# Guess the Mutation: A Nanobody Against HypA

The target is hydrogenase maturation factor HypA from Betaproteobacteria, and the binder is a nanobody. Residues are numbered sequentially along each chain.

Target sequence: MHEMSLAEGVRSIVEDTARNHGASRVEAVVLEIGDLAAVEVESLRFCLDVVLKDSVADGATVSIERVPGTGWCLRCAETVAIAQRYDACPRCGGYQVQPTGGTEMRVKEMALASGEPTPEKES

Starting nanobody, the first baseline: QVQLQESGGGLVQAGGSLRLSCAASGRTLSNYAMGWFRKAPGKEREFVAAILGSGRFTYYADSVKGRFAFSRDNAKNTVYLQMNSLKPEDTAVYYCVATDFFIGRVYRPESWDYWGQGTQVTVSS

Backbone model:
């Protein structure tokens, strides 16, 4: 399942990031997932619940933020809204539309736990 | 670049209320992590409050929890800090802070990329 592989990648990023910041627990993770990224969000959420168990992000609140699909229509020379990759331009009906937004698949925010012992002397 | 402008500071009697506002120019704040810090004379910058995840996660320093409320109005591209039951110890310059991709601990000034100019809040007894 593609969503499982994405969830495994998220766990790797979260663990690497927490390690790099000297943190043993992650409190919140925000993902940015574009409408054009071909990701089924509810499937991804299920996979994340499974994959993050027993990680530094176990029990963390995970939020998925959607980004609307946009594309540049070459024929109209303007940005248009699109729901899927390869959608026709809603203005002219042409298919020369290049995605300009909504393809995101990334970790946007990660809050490390508050009140955790601070290892500030370990530079 | 994001430019942050605080407003709403002033002089208030202990027990009173103030509402701070922070507006941005140049960029929309809807995807930014936002927060407030304060600096009193002779003290380090102190974390006050933060909103992450487009308002899903709200954090408060223990010293202000239950008295302050942080909110975001994306339609107005503005965040607010409602400060109630003010004490003389709340006297400080209050800074609005922001960052686009937040990775870190909310209480650390180093986690925040953009800082406003500050607005003075003075609480008299």
């Amino acid at each position: 399942m593609h969503e499982m592989s994405l969830a495994e990648g998220v766990r790797s990023i979260v663990e690497d990031t927490a390690r790099n910041h000297g943190a043993s627990r992650v409190e919140a993770v925000v993902l940015e997932i574009g409408d054009l990224a071909a990701v089924e969000v509810e499937s991804l959420r299920f996979c994340l619940d499974v994959v993050l168990k027993d990680s530094v992000a176990d029990g963390a609140t995970v939020s998925i933020e959607r980004v609307p699909g946009t594309g540049w229509c070459l024929r109209c020379a303007e940005t248009v809204a699109i729901a899927q990759r390869y959608d026709a331009c809603p203005r002219c009906g042409g298919y020369q539309v290049q995605p300009t937004g909504g393809t995101e698949m990334r970790v946007k925010e990660m809050a490390l736990a508050s009140g955790e012992p601070t290892p500030e002397k370990e530079s | 670049q994001v430019q942050l402008q605080e407003s709403g500071g002033g002089l208030v009697q202990a027990g009173g209320s103030l509402r701070l506002s922070c507006a941005a120019s140049g960029r929309t704040l809807s995807n930014y992590a936002m927060g407030w810090f304060r600096k009193a004379p002779g003290k380090e910058r102190e974390f006050v409050a933060a909103i992450l995840g487009s308002g899903r996660f709200t954090y408060y320093a223990d010293s202000v929890k239950g008295r302050f409320a942080f909110s975001r109005d994306n339609a107005k591209n503005t965040v607010y800090l409602q400060m109630n039951s003010l004490k003389p110890e709340d006297t400080a310059v209050y800074y609005c802070v922001a960052t686009d991709f937040f990775i870190g601990r909310v209480y650390r000034p180093e986690s925040w990329d953009y800082w406003g100019q500050g607005t003075q809040v003075t609480v008299s007894s």

Every structure and binding effect described here is a computed estimate, not a measurement, and would need experiments to confirm it.

## Trial 1: I103Y and Y107M

Both mutations sit in the binder's CDR3 loop. In the baseline, I103 packs against target M110, and Y107 rests on target S114. Is I103Y with Y107M likely to be harmful to binding?

Result: No, the pair is likely beneficial, with a predicted gain, and it becomes the new baseline. Y103 now packs against target T17, V107 and E109, and its side chain hydrogen-bonds to the backbone of V107. M107 keeps the contact with S114, while binder R56 loses a hydrogen bond to target S63. A likely reason is that tyrosine brings both an aromatic ring and a polar hydroxyl where isoleucine has only a small greasy side chain, though the trial doesn't separate the two mutations.

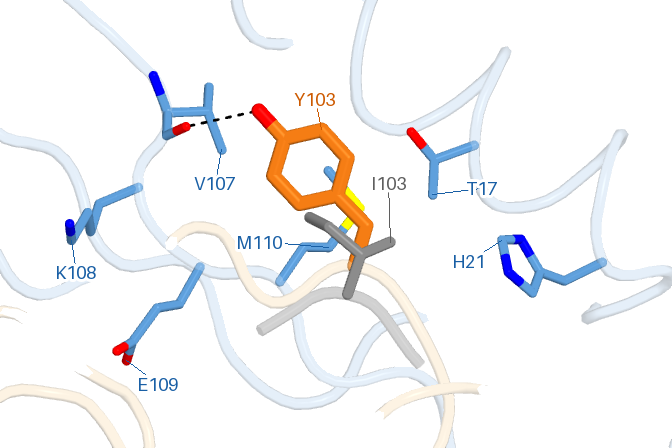
Close-up of I103Y near target residues T17, V107, E109 and M110, with the old side chain gray, the new one orange and the target's residues blue. Dashes in these pictures mark polar contacts in a single prediction; the discussion ignores those that don't recur across predictions.

## Trial 2: Y59M and M107L

Y59, in CDR2, only grazes target E27, A28 and A111. M107, in CDR3, packs on target S114. Would the Y59M, M107L variant be a stronger or a weaker candidate for binding the target?

Result: Weaker, it seems, and by a large predicted margin, so the baseline stays. The mutated positions don't show why: M59 packs on E27 and A111, and L107 still packs on S114. Binder R105 even gains contacts with target G22 and A113. The losses are elsewhere, where binder N31, D100 and F102 all give up bonds to target K108. Those losses may explain the drop, but the contacts don't show how the mutations cause them.

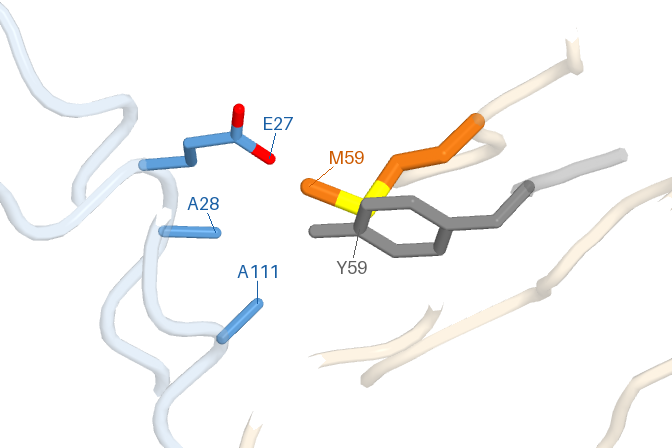
Close-up of Y59M beside target residues E27, A28 and A111.

## Trial 3: N31V and G53P

N31 is in CDR1, and its backbone hydrogen-bonds to target K108. G53 is in CDR2, and its backbone hydrogen-bonds to target E109. Give a verdict on N31V with G53P: tighter, looser, or same binding?

Result: Looser, by a large predicted margin, and the baseline is unchanged. The model no longer settles on a trustworthy placement, so there are no new contacts to read. Proline's ring stiffens the backbone, which may disturb a position that works through its backbone, but N31V changes at the same time and could share the blame.

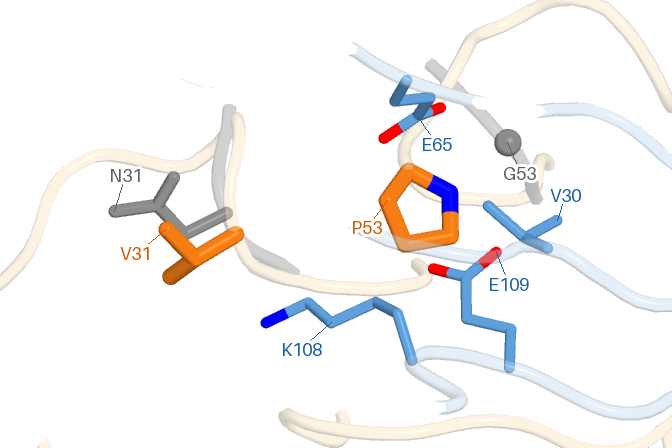
Close-up of N31V and G53P, laid onto the baseline's pose, near target residues E65, K108 and E109.

## Trial 4: G53S and Y103F

G53 again offers its backbone bond to target E109. Y103 packs on target T17, V107 and E109, and its side chain bonds to the backbone of V107. How would you describe the impact of G53S with Y103F on binding?

Result: Negative, most likely, with a plain predicted loss, and the baseline holds. S53 keeps the backbone bond and adds side-chain hydrogen bonds to target K108 and E109. F103 still packs well, now reaching K108 and M110 too, but its bond to V107 is gone. Binder N31, S54 and D100 also lose polar contacts. Phenylalanine lacks tyrosine's hydroxyl, so the missing bond at 103 probably contributes, although G53S may matter as well.

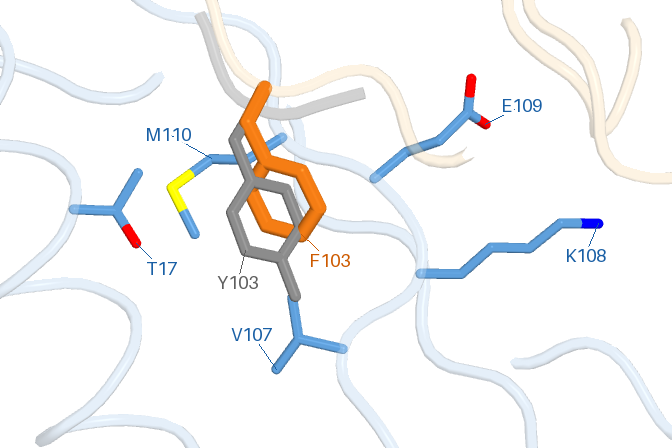
Close-up of Y103F among target residues T17, V107, K108, E109 and M110.

## Trial 5: F57I, D100Q and G104T

F57, in CDR2, packs on target A28, V30, T61 and S63. In CDR3, D100 forms a salt bridge and a backbone hydrogen bond with target K108, while G104 pairs backbone to backbone with target M110 and L112. Is the F57I, D100Q, G104T variant a stronger binder than the baseline?

Result: No, it is predicted to be much weaker, and the baseline remains. The modelled complex is too uncertain for its contacts to be trusted. One plausible reason is that the set removes an aromatic ring, a negative charge and a glycine all at once. Which loss matters most can't be told.

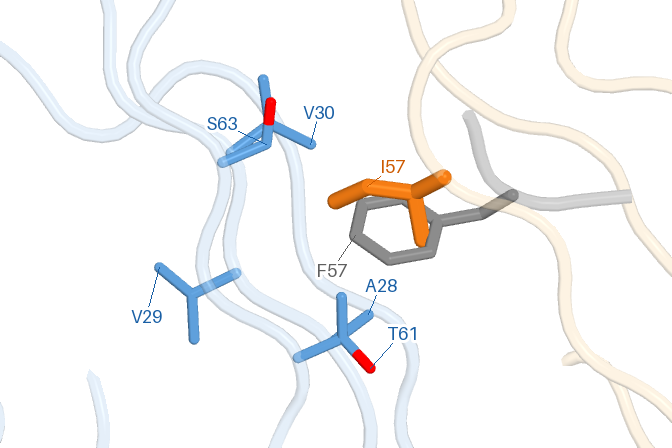
Close-up of F57I near target residues A28, V29, V30, T61 and S63.

## Trial 6: D100E and F101V

D100 holds target K108 through its charge and its backbone. Its CDR3 neighbor F101 packs on target R106 and K108. Compare the D100E, F101V variant with the baseline: which binds the target more tightly?

Result: The baseline does, by a plain predicted margin, and it carries on. E100 keeps the negative charge but has no steady contact with the target, and V101 only brushes K108. Binder N31 and F102 also lose bonds to K108, while Y103 gains packing on M110 and R105 a bond to the backbone of G22. Valine is smaller than phenylalanine and has no ring, which probably explains the thinner packing at 101.

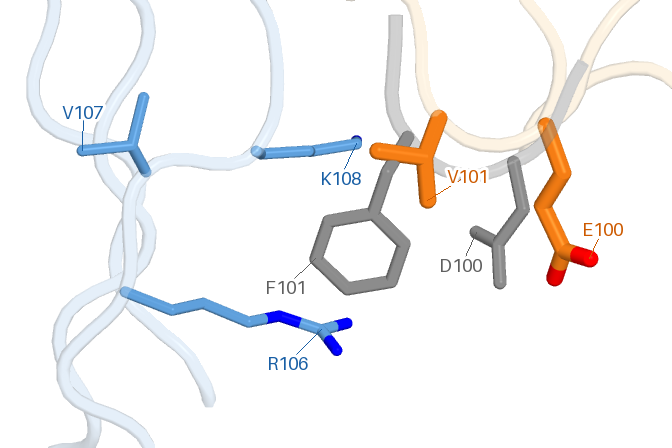
Close-up of D100E and F101V near target residues R106, V107 and K108.

## Trial 7: D100Y, F101W and Y103L

All three positions lie in CDR3. D100 pairs with target K108, F101 packs on R106 and K108, and Y103 covers T17, V107 and E109 while bonding to the backbone of V107. Is this triple mutation likely to be harmful to binding?

Result: Yes, likely harmful, with a large predicted loss, so the baseline stands. The model finds no reliable arrangement for the complex. D100Y removes a negative charge facing a lysine, and Y103L removes both a ring and a hydroxyl, so either could plausibly hurt. F101W keeps an aromatic side chain, but its own effect is hidden by the others.

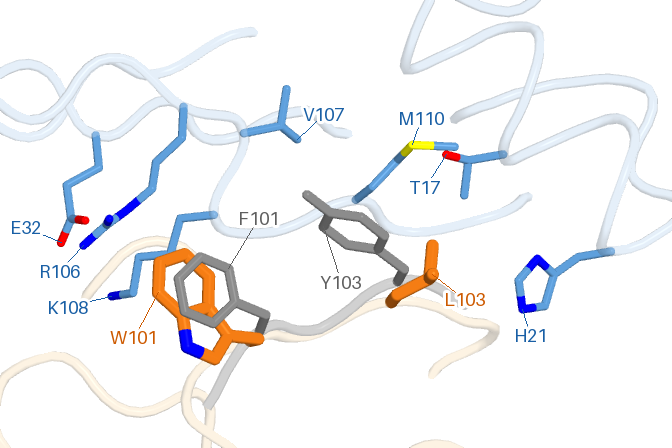
Close-up of F101W and Y103L near target residues T17, R106, V107, K108 and M110.

## Trial 8: L52N and S54P

Both positions are in CDR2. L52 packs on target E109, and S54 hydrogen-bonds to target E65 through both its backbone and its side chain. Would the L52N, S54P variant be a stronger or a weaker candidate for binding the target?

Result: Weaker, it seems, with another large predicted drop, and the baseline is kept. No dependable pose emerges. Asparagine is polar where leucine was greasy, and proline has no side-chain group to replace serine's hydrogen bond. Either change could be responsible.

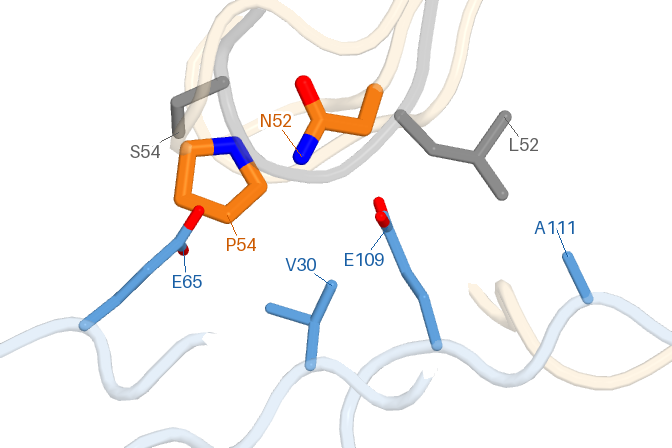
Close-up of L52N and S54P, laid onto the baseline's pose, near target residues E65, E109 and A111.

## Trial 9: F101I and Y103N

F101 packs on target R106 and K108. Y103 packs on T17, V107 and E109 and bonds to the backbone of V107. Give a verdict on F101I with Y103N: tighter, looser, or same binding?

Result: Looser, and predicted to be so by a wide margin, which leaves the baseline in place. The prediction doesn't commit to a binding mode. Both mutations replace an aromatic side chain with a smaller one that has no ring, and this loss of surface is the likely problem.

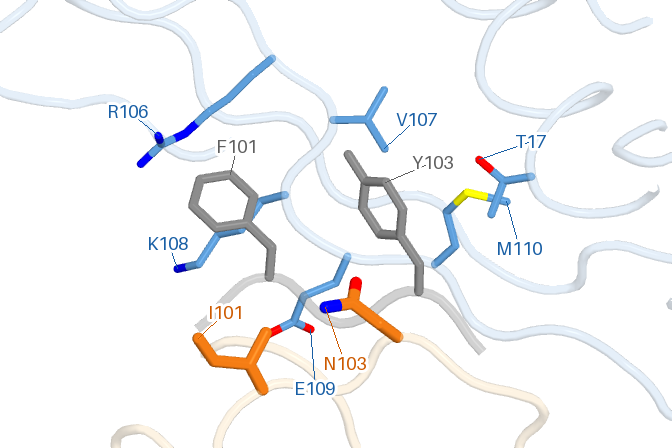
Close-up of F101I and Y103N near target residues T17, R106, V107, K108 and E109.

## Trial 10: S54D and R56A

S54 hydrogen-bonds to target E65 through backbone and side chain. R56, also in CDR2, makes only slight contact with target T61 and S63. How would you describe the impact of S54D with R56A on binding?

Result: Positive, most likely, with a plain predicted gain, and this variant becomes the new baseline. The contacts don't readily explain it. D54 keeps its backbone bond to E65 but places a negative charge near that negative residue, and A56 merely grazes S63. Binder N31, D100 and F102 lose bonds to K108, though S30 gains one through its backbone. Y103 adds packing on M110 and a backbone bond to H21, which may help offset the losses.

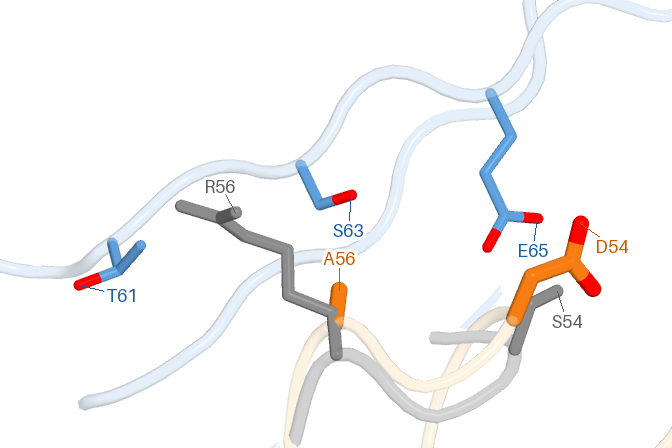
Close-up of S54D and R56A near target residues T61, S63 and E65.

## Trial 11: N31R and F101D

In the new baseline, N31 lies only loosely against target K108 and E109, while F101 still packs on R106 and K108. Is the N31R, F101D variant a stronger binder than the baseline?

Result: No, it is predicted to be weaker, by a plain margin, and the baseline stays. R31 touches the target as lightly as N31 did. D101 forms a salt bridge with target R106 but loses the aromatic packing. The new charge pair probably doesn't make up for the lost ring, and R31 also brings a positive charge near positive K108.

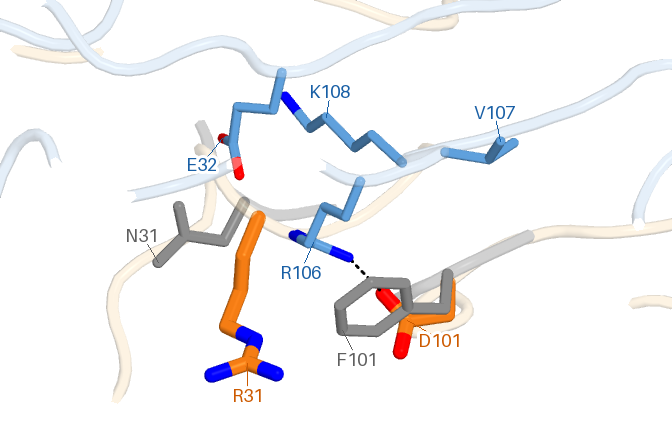
Close-up of N31R and F101D near target residues R106, V107 and K108.

## Trial 12: L52F and G104F

L52 packs on target E109. G104 pairs through its backbone with target M110 and L112. Compare the L52F, G104F variant with the baseline: which binds the target more tightly?

Result: The baseline does, with a large predicted advantage, and it is retained. The variant's placement on the target is unclear. G104F puts a bulky side chain where glycine has none, which may crowd the backbone pairing, but L52F also adds bulk and can't be ruled out.

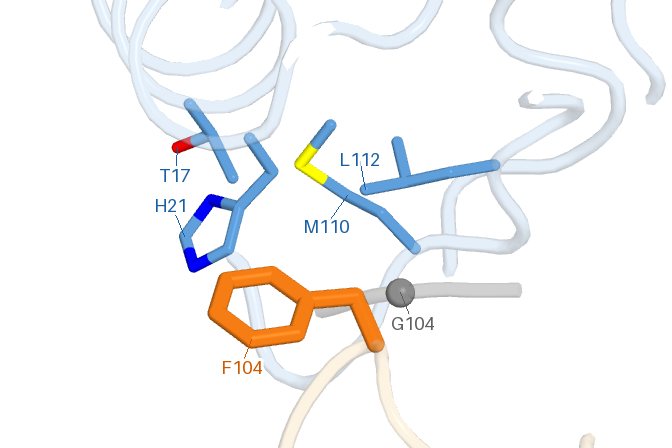
Close-up of G104F near target residues T17, H21, M110 and L112.

## Trial 13: G53A and A56D

G53 makes its backbone bond to target E109, and A56 lightly touches target S63. Is G53A with A56D likely to be harmful to binding?

Result: Yes, likely harmful, with a large predicted loss, and the baseline survives. Confidence in the modelled pose collapses. Alanine adds only a methyl group, while A56D adds a negative charge on a side of the interface that already has target E65 and binder D54. Charge repulsion is a possible reason, but the two effects can't be separated.

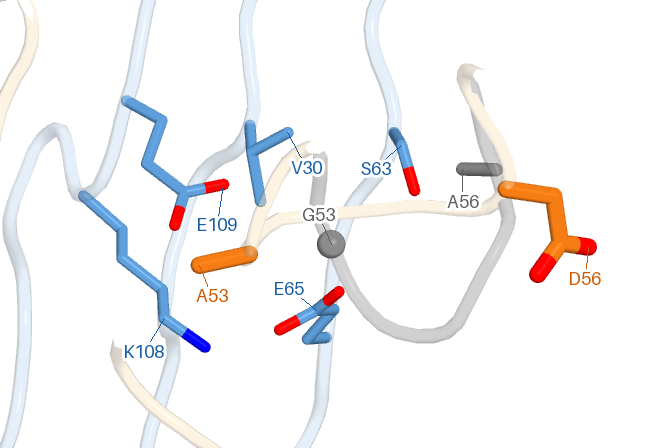
Close-up of G53A and A56D, laid onto the baseline's pose, near target residues S63, E65 and E109.

## Trial 14: G53L and F102E

G53 has the same role as before. F102, in CDR3, packs on target E109 and pairs backbone to backbone with target M110. Would the G53L, F102E variant be a stronger or a weaker candidate for binding the target?

Result: Weaker, it seems, and predicted to be far weaker, so the baseline continues. Again, no interface can be read with confidence. F102E swaps a greasy ring for a negative charge beside negative E109, a likely source of repulsion, while G53L adds bulk at a glycine.

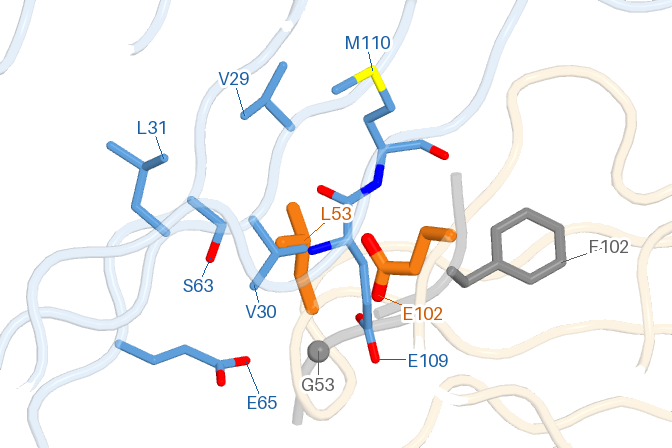
Close-up of G53L and F102E, laid onto the baseline's pose, near target residues E65, E109 and M110.

## Trial 15: N31D, Y59F and S111D

N31 lightly touches target K108 and E109. Y59 grazes E27, A28 and A111. S111, in CDR3, has no steady contact with the target. Give a verdict on this triple mutation: tighter, looser, or same binding?

Result: Tighter, with a plain predicted gain, and the variant becomes the new baseline. F59 now packs on target A111, D31 stays in light contact with K108 and E109, and D111 just reaches H21. Binder R105 also gains a bond to the backbone of G22. Phenylalanine, less polar than tyrosine, probably suits the greasy alanine, but the gain belongs to all three mutations together.

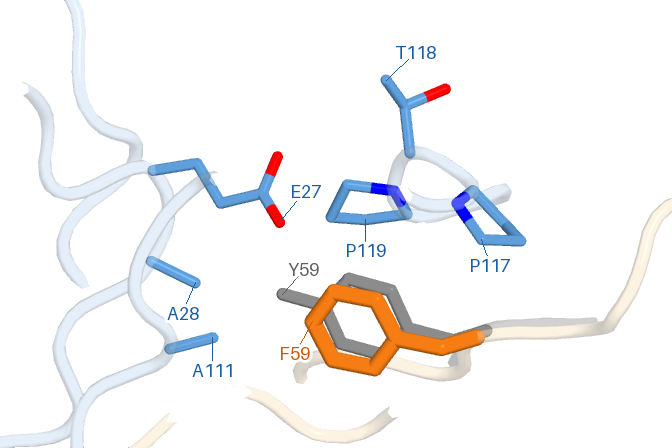
Close-up of Y59F near target residues E27, A28 and A111.

## The final design

This last baseline is the best design overall, and it is predicted to be far better than the start. It carries N31D, S54D, R56A, Y59F, I103Y, Y107M and S111D.

Final nanobody: QVQLQESGGGLVQAGGSLRLSCAASGRTLSDYAMGWFRKAPGKEREFVAAILGDGAFTFYADSVKGRFAFSRDNAKNTVYLQMNSLKPEDTAVYYCVATDFFYGRVMRPEDWDYWGQGTQVTVSS

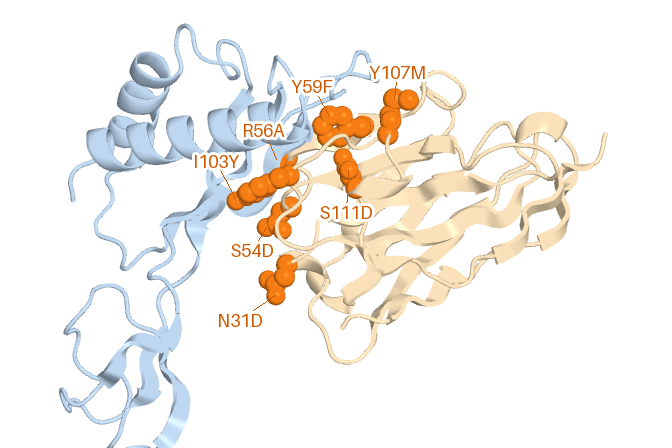
The whole final complex, with the target pale blue, the binder pale orange and the side chains that differ from the start shown as orange spheres.

## What this target wants from a binder

The predictions favor a CDR3 that runs along target residues 106 to 112. Tyrosine suits position 103, where its ring packs and its hydroxyl bonds; phenylalanine, leucine and asparagine there all appeared in losing variants. Position 101 favors phenylalanine, since valine, isoleucine, tryptophan and aspartate each came with a loss, though never alone. F102 is best kept greasy beside E109, and G104 is best left as glycine.

In CDR2, G53 looks worth keeping: proline, serine, alanine and leucine all came with losses, always beside another mutation. Greasy side chains fit at L52, F57 and F59. Position 54 accepts serine or aspartate, but aspartate's closeness to E65 leaves its benefit unexplained.

D100 is also best left alone, although its salt bridge to K108 is absent from the final model. R105 was never mutated, and its bonds to the backbones of H21 and G22 argue for keeping it.

What to avoid, then, is shrinking the aromatic side chains, adding bulk at the glycines, and placing negative charge at 102.